Client: My target is the actinomycete CysO-cysteine peptidase: MLTITAALRDRIVAHARADHPDEACGVVAGPEGSDRPERFIPMLNAARSPTFYEFDSADLFKLYREMDDRDEEPVIVYHSHTATEAYPSRTDVSYASEPNAHYVLVSTREEDTYEFRSFRIVDGVITEEEVRVVDAY

My starting minibinder is: VRRYTPRETVRYFRKAARLQGLPALSDREIARRIRAEFRRRYPGRTEPTEEQAIEVFAAVLERVRARR

The predicted pose of the binder on its target:
């Protein structure tokens, strides 16, 4: 189960809509071992692509520098799909190597609504999980 | 001015490569590539700056990406 604040969920969705029709991507960091997403870190899709995402190399150094300084880890790794459902593609699964992270997908294929789904991806096996939205932790 | 050791750069590289699902490289191979790039760009430098560490990190990461 992913527990997330409405504010953080809304920021992820807003990023996905802002970057449409390119895929958006980023991380939500939280305290090590907490499983609590706290710090929203939208990241540049260096691929600038509607069908693929890739983190900028310098941004990755800075991401881990900041998390190391704060005793944080990635709690959510998110990206968007702009023309398909919010479900991991075969490519998404092949590139997923954070078994303890929540893989969040947002689909912006519909203009008036969105899909927001969360998955665990462990050794290539996808397990969808419930998303519980709260006002605060 | 914040300085980074090759060891810290290797640690961030391992985590970044994992985040992006890049080919698994051993810690030894990552260290070898990072140290070699530091020697190439900054010969004789003992305390790289953050900017220098980022340049080395990015150069090695892009080469790994190019081979996938």
């Amino acid at each position: 189960m992913l527990t997330i604040t409405a504010a953080l969920r809304d920021r992820i969705v807003a990023h996905a809509r802002a970057d449409h029709p390119d895929e958006a991507c980023g991380v939500v960091a939280g305290p090590e071992g907490s499983d609590r997403p706290e710090r929203f870190i939208p990241m540049l899709n260096a691929a600038r692509s509607p069908t693929f995402y890739e983190f900028d190399s310098a941004d990755l150094f800075k991401l881990y520098r900041e998390m190391d300084d704060r005793d944080e880890e990635p709690v959510i790794v998110y990206h968007s799909h702009t023309a398909t459902e919010a479900y991991p593609s075969r490519t998404d699964v092949s590139y997923a190597s954070e078994p303890n992270a929540h893989y969040v997908l947002v689909s912006t294929r519909e203009e008036d609504t969105y899909e927001f789904r969360s998955f665990r991806i462990v050794d290539g096996v996808i397990t969808e999980e419930e998303v519980r939205v709260v006002d605060a932790y | 001015v914040r300085r980074y050791t090759p060891r810290e750069t290797v640690r961030y590289f391992r985590k970044a490569a994992r985040l992006q699902g890049l080919p698994a490289l051993s810690d030894r191979e990552i260290a070898r590539r990072i140290r070699a790039e530091f020697r190439r760009r900054y010969p004789g430098r003992t305390e790289p700056t953050e900017e220098q560490a980022i340049e080395v990190f990015a150069a090695v990461l892009e080469r790994v990406r190019a081979r996938r």

Where do they meet?

Consultant: Binder helices 1 and 3 cover a hydrophobic target patch of Phe55, Leu60, Phe61 and Tyr64, bordered by charged residues including Glu54, Arg65, Asp68 and Glu98. All structures and binding effects here come from computation, not measurement.

Client: Binder Arg65, in helix 3, salt-bridges target Glu54 and hydrogen-bonds to target Ser57 and the Phe55 backbone. Would an Arg65Glu candidate beat this baseline?

Consultant: Probably not; it is predicted to fall far short. Glutamate makes no lasting contact, likely because it cannot donate those hydrogen bonds and repels target Glu54.

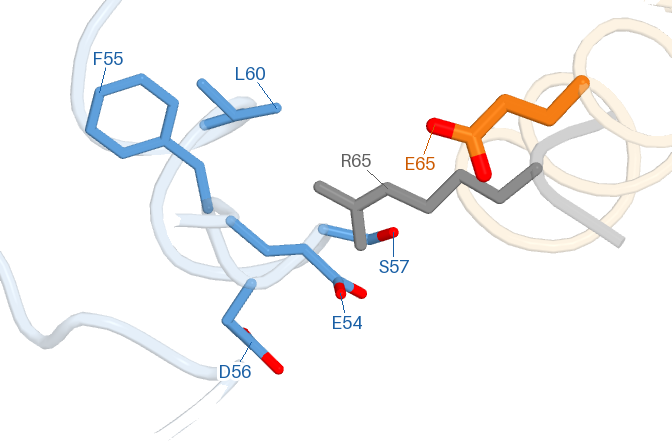
Arg65Glu near target Glu54, Phe55 and Ser57, with the old side chain gray, the new one orange and target residues blue. Throughout, dashed lines are the polar contacts of just the one model drawn; a bond that most other predictions lack is treated as absent in the text.

Client: Pro6Lys+Arg65Lys changes that same arginine and a helix 1 proline with no stable target contact. Good idea or bad?

Consultant: Good idea; predicted affinity rises, making this the baseline. Lys65 keeps the salt bridge and hydrogen bonds, as suits another positive donor, while Lys6 stays off the target. The contacts don't explain the gain, and neither swap can take sole credit.

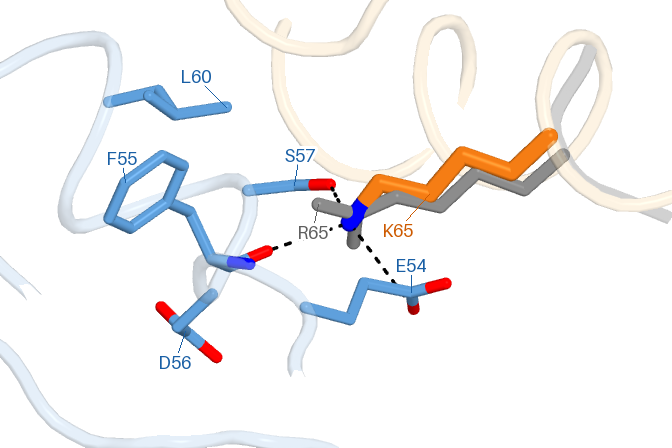
Arg65Lys beside target Glu54, Phe55 and Ser57.

Client: Binder Phe57, in helix 3, rests against target Leu60 and Phe61. What's your verdict on Phe57His?

Consultant: Unfavorable; predicted binding drops sharply, and no reliable bound arrangement emerges. A smaller, polar ring probably suits this greasy surface poorly.

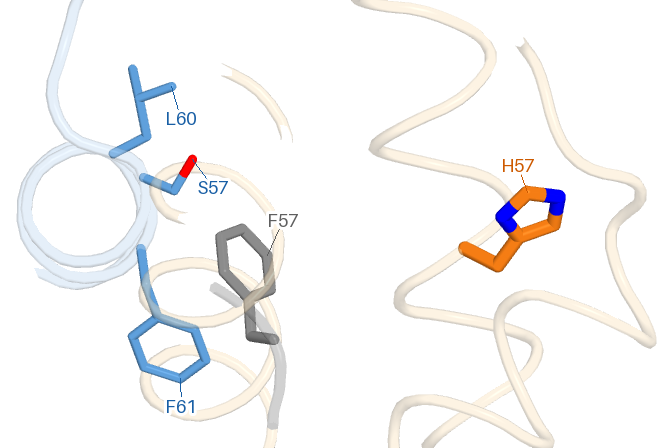
Phe57His laid onto the earlier design's pose, near target Ser57, Leu60 and Phe61.

Client: In helix 1, binder Ala16 nestles against target Leu60 and Tyr64. How would you describe the impact of Ala16His?

Consultant: Strongly negative, most likely. The binder's placement becomes uncertain, perhaps because a ring cannot fit where a methyl group sits.

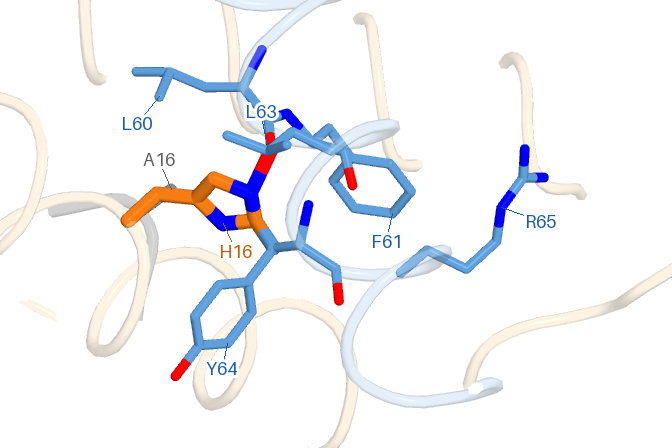
Ala16His near target Leu60, Phe61 and Tyr64.

Client: Back to binder Phe57, on target Leu60 and Phe61. Rate Phe57Met as positive, negative or null for affinity.

Consultant: Very negative, by prediction. Methionine reaches Phe61 but loses Leu60. Target Phe61 also trades binder Tyr4 and Tyr12 for Phe13, Ala16 and Leu61, suggesting that a flexible chain cannot organize this patch as the phenyl ring does.

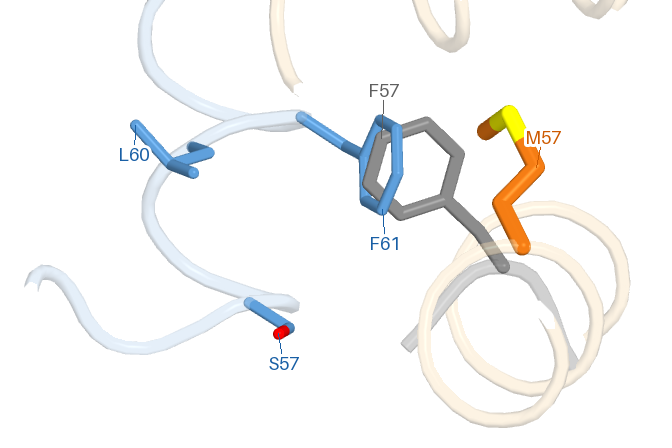
Phe57Met beside target Ser57, Leu60 and Phe61.

Client: In helix 3, binder Ala58 touches target Ser57 and Ala58, while binder Lys65 bonds with target Glu54, Phe55 and Ser57. Does Ala58Ile+Lys65Phe push affinity up or down?

Consultant: Far down, in the prediction, with no dependable binding mode. Isoleucine may crowd the target and phenylalanine cannot form lysine's polar bonds, but their effects can't be separated.

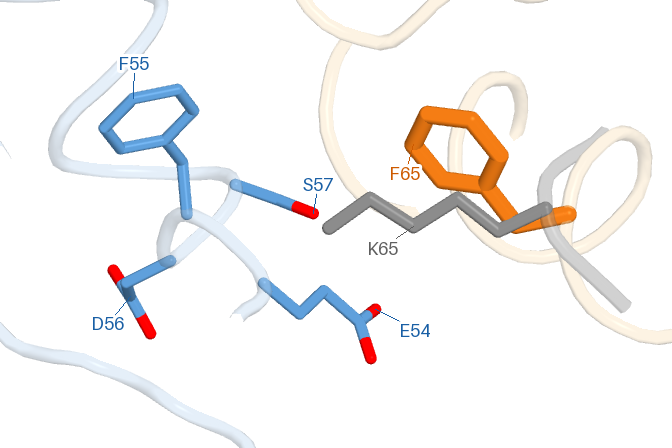
Lys65Phe near target Glu54, Phe55 and Ser57.

Client: Binder Leu61, also in helix 3, leans on target Ser57. Would Leu61Ser outperform the baseline?

Consultant: Probably not; it is expected to trail badly. Serine hydrogen-bonds to target Ser57, but binder Ala58 loses touch with that residue. The new bond apparently cannot replace leucine's nonpolar bulk.

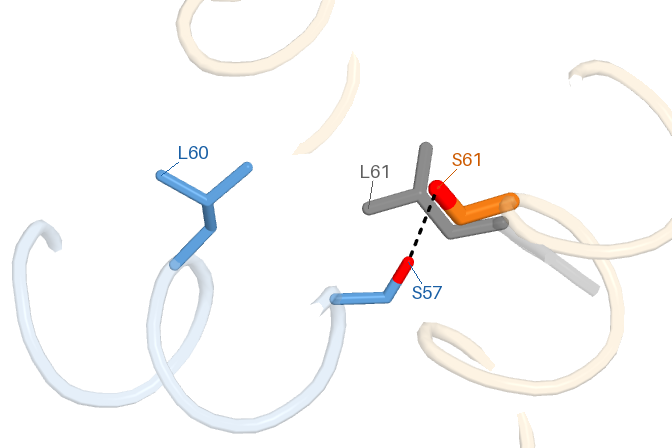
Leu61Ser beside target Ser57 and Leu60.

Client: Binder Ala16 meets target Leu60 and Tyr64. Binder Gln20, ending helix 1, touches target Leu60 and Phe55 and hydrogen-bonds to the latter's backbone. Is Ala16Ser+Gln20Pro a good idea?

Consultant: Bad idea; modelled binding plunges, leaving no trustworthy complex. Serine brings polarity to a hydrophobic spot and proline may distort the helix; either could be responsible.

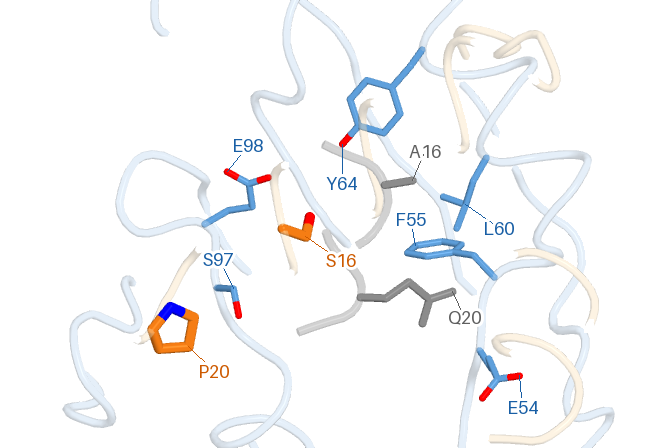
Ala16Ser+Gln20Pro laid onto the earlier design's pose, near target Phe55, Leu60 and Tyr64.

Client: Binder Arg18, in helix 1, lies along target Ser97 and Glu98, hydrogen-bonding to the former's backbone and salt-bridging the latter. Your verdict on Arg18Thr?

Consultant: Unfavorable; computed binding goes down. Threonine still touches both residues but makes neither bond, probably being too short as well as uncharged.

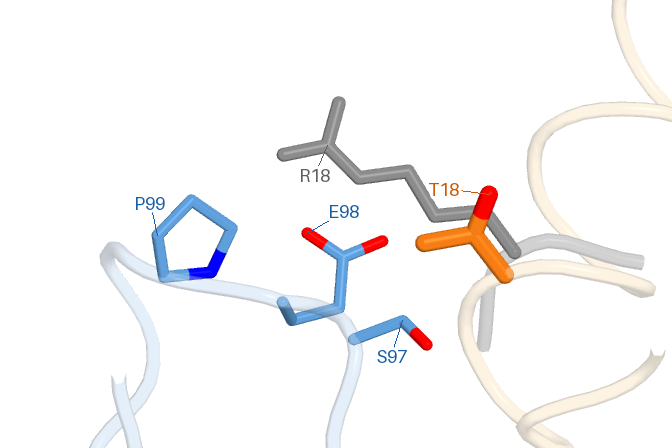
Arg18Thr beside target Ser97, Glu98 and Pro99.

Client: What impact does Ala58Leu have, where the binder's alanine meets target Ser57 and Ala58?

Consultant: A large negative one, most likely. Leucine keeps both contacts, but binder Ile54 loses target Ala58 and Lys62, and binder Gln20 loses target Leu60. The extra bulk seems to wedge the surfaces apart.

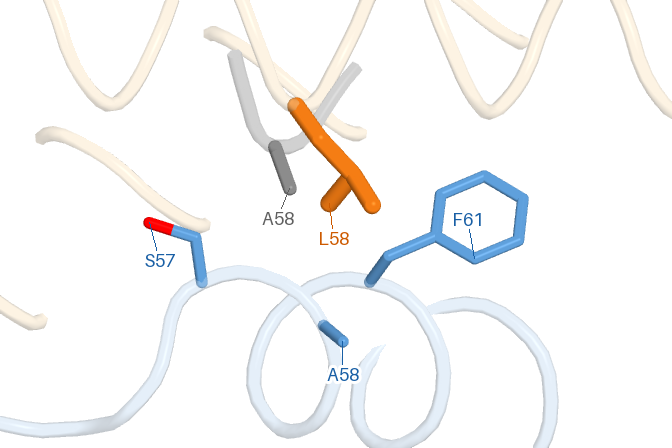
Ala58Leu beside target Ser57, Ala58 and Phe61.

Client: Binder Gly21, in the loop after helix 1, only grazes target Ser94, Tyr95 and Ser97; binder Ala58 sits against target Ser57 and Ala58. How do you rate Gly21Ile+Ala58Pro?

Consultant: Heavily negative in the prediction, with no convincing fit. The loop may need glycine's flexibility, or proline may disrupt helix 3.

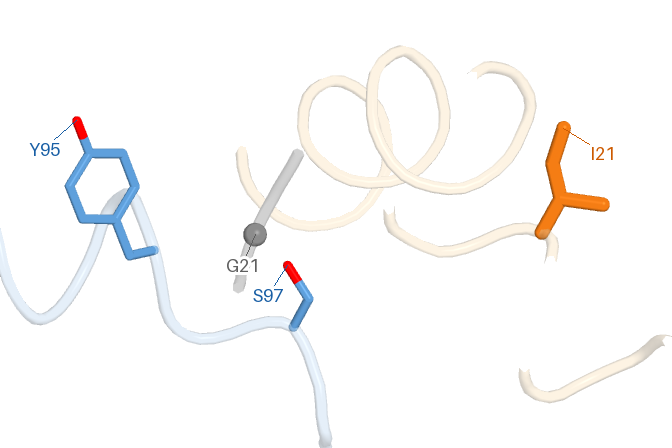
Gly21Ile laid onto the earlier design's pose, near target Tyr95 and Ser97.

Client: Binder Tyr4, in the opening loop, contacts target Phe61 and Arg65, and binder Phe57 contacts target Leu60 and Phe61. Does Tyr4Leu+Phe57Met move affinity up or down?

Consultant: Down, as modelled. Leu4 merely brushes target Arg65, and Met57 again misses target Leu60. The drop is smaller than with Phe57Met alone, so Tyr4Leu may soften it, though the contacts don't show how.

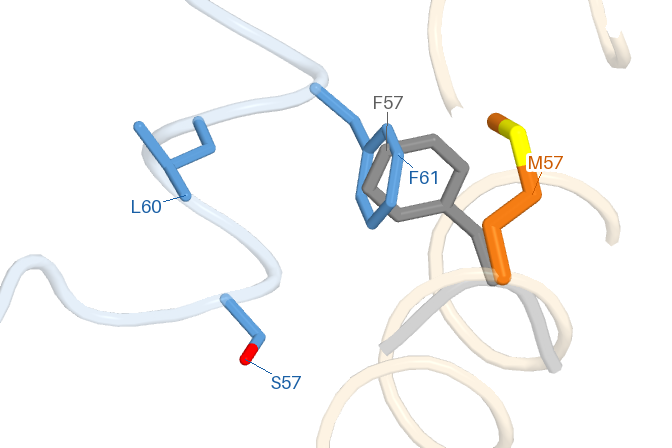
Phe57Met near target Ser57, Leu60 and Phe61.

Client: Binder Leu19, in helix 1, tucks against target Phe55, Tyr64 and Val77. Would Leu19Tyr bind better than the baseline?

Consultant: Probably not; it is predicted to be much weaker. Tyrosine trades target Val77 for Leu60, while binder Lys15 loses its hydrogen bond to target Tyr64 and binder Arg18 its salt bridge to target Glu98. The ring may be too large, displacing the helix.

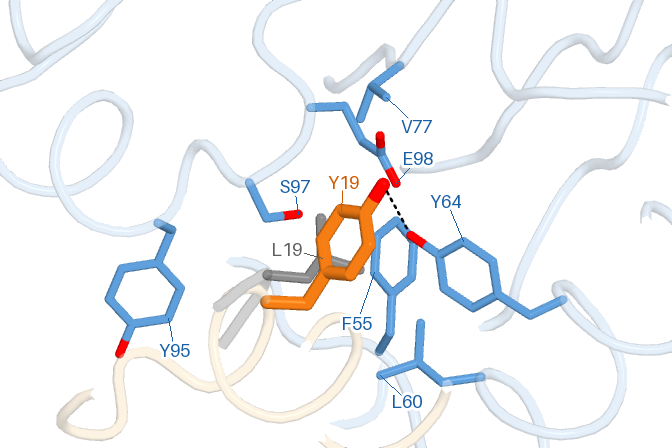
Leu19Tyr with the old binder laid onto the new pose, near target Phe55, Leu60, Tyr64 and Val77.

Client: Arg18Glu+Leu19Asn replaces the binder's arginine at target Ser97 and Glu98 and its leucine at target Phe55, Tyr64 and Val77. Good idea or bad?

Consultant: Bad idea; expected binding falls steeply, and the docking becomes unreliable. Charge repulsion from target Glu98 and a polar amide in a hydrophobic pocket could both contribute.

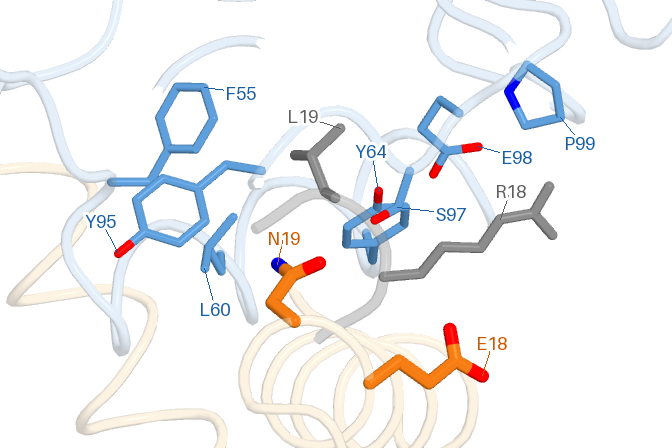
Arg18Glu+Leu19Asn laid onto the earlier design's pose, near target Phe55, Tyr64 and Glu98.

Client: Binder Gln20 touches target Leu60 and hydrogen-bonds to the target's Phe55 backbone. What verdict does Gln20Trp get?

Consultant: Unfavorable; predicted binding goes far down. Tryptophan contacts target Glu54, Phe55 and Tyr95, but glutamine's hydrogen bond disappears, as does binder Lys65's bond to the same residue's backbone. The large ring probably crowds this corner.

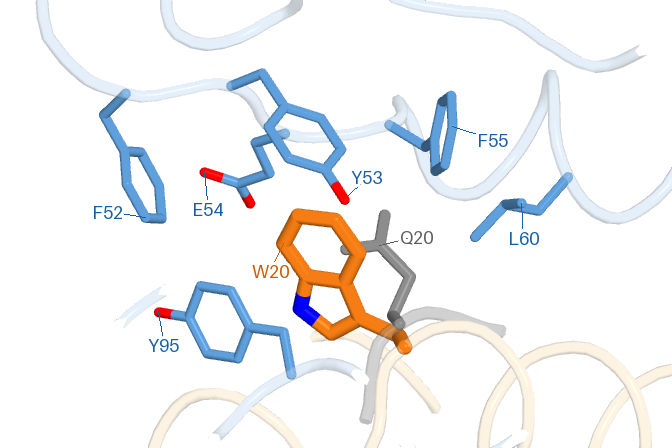
Gln20Trp beside target Glu54, Phe55, Leu60 and Tyr95.

Client: With binder Phe57 on target Leu60 and Phe61, and binder Ala58 on target Ser57 and Ala58, what's the impact of Phe57Leu+Ala58Ser?

Consultant: Strongly negative, most likely. Ser58 hydrogen-bonds to the target's Ala58 backbone, but Leu57 misses target Leu60, and binder Tyr4, Tyr12 and Ile54 stop packing against target Phe61. That resembles Phe57Met, though serine may share the blame.

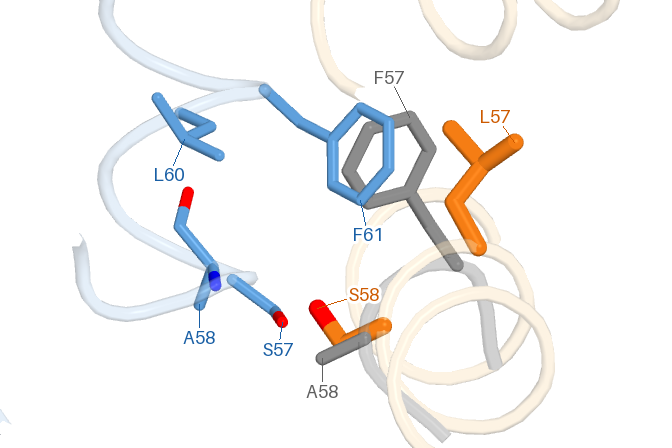
Phe57Leu+Ala58Ser beside target Ser57, Ala58, Leu60 and Phe61.

Client: Rate Gln20Ala, at the binder glutamine that touches target Leu60 and hydrogen-bonds to target Phe55.

Consultant: Positive for predicted affinity, so it becomes the baseline. Alanine gives up the hydrogen bond and only skims target Leu60 and Tyr95, while binder Leu19 gains contact with target Glu98. A small, helix-friendly residue may let its neighbors settle better, which would also fit the tryptophan result.

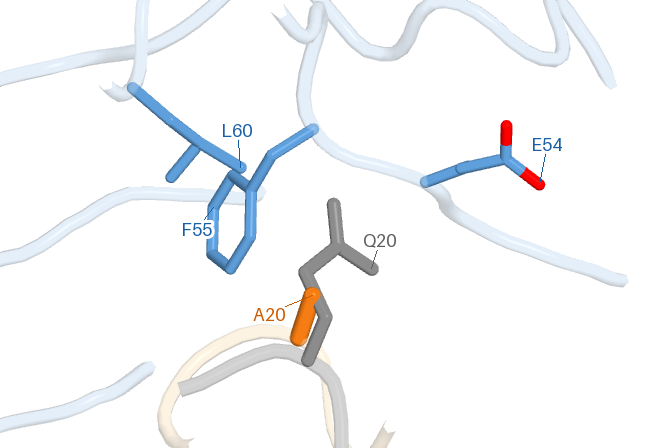
Gln20Ala near target Glu54, Phe55 and Leu60.

Client: Which design comes out best overall?

Consultant: Pro6Lys+Gln20Ala+Arg65Lys has a confidently modelled interface and is predicted to bind far better than the start: VRRYTKRETVRYFRKAARLAGLPALSDREIARRIRAEFRRRYPGRTEPTEEQAIEVFAAVLERVKARR

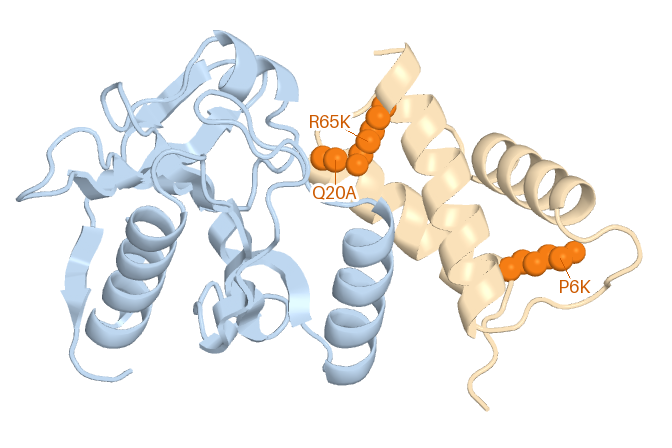
The final complex, with the target pale blue, the binder pale orange and side chains that differ from the start as orange spheres.

Client: So what does this target want from a binder?

Consultant: The predictions favor a snug hydrophobic center: binder Phe57 on target Phe61, binder Leu19 against target Phe55, Tyr64 and Val77, and binder Leu61 over target Ser57. They favor small alanines at binder positions 16, 20 and 58. At the rim, they favor long, positive side chains, with binder Arg18 facing target Glu98 and binder Lys65 facing target Glu54.

They argue against removing or reversing those charges, adding bulk at binder positions 16, 19, 20 or 58, replacing the phenyl ring at 57, and trading hydrophobic contact for a hydrogen bond at 61.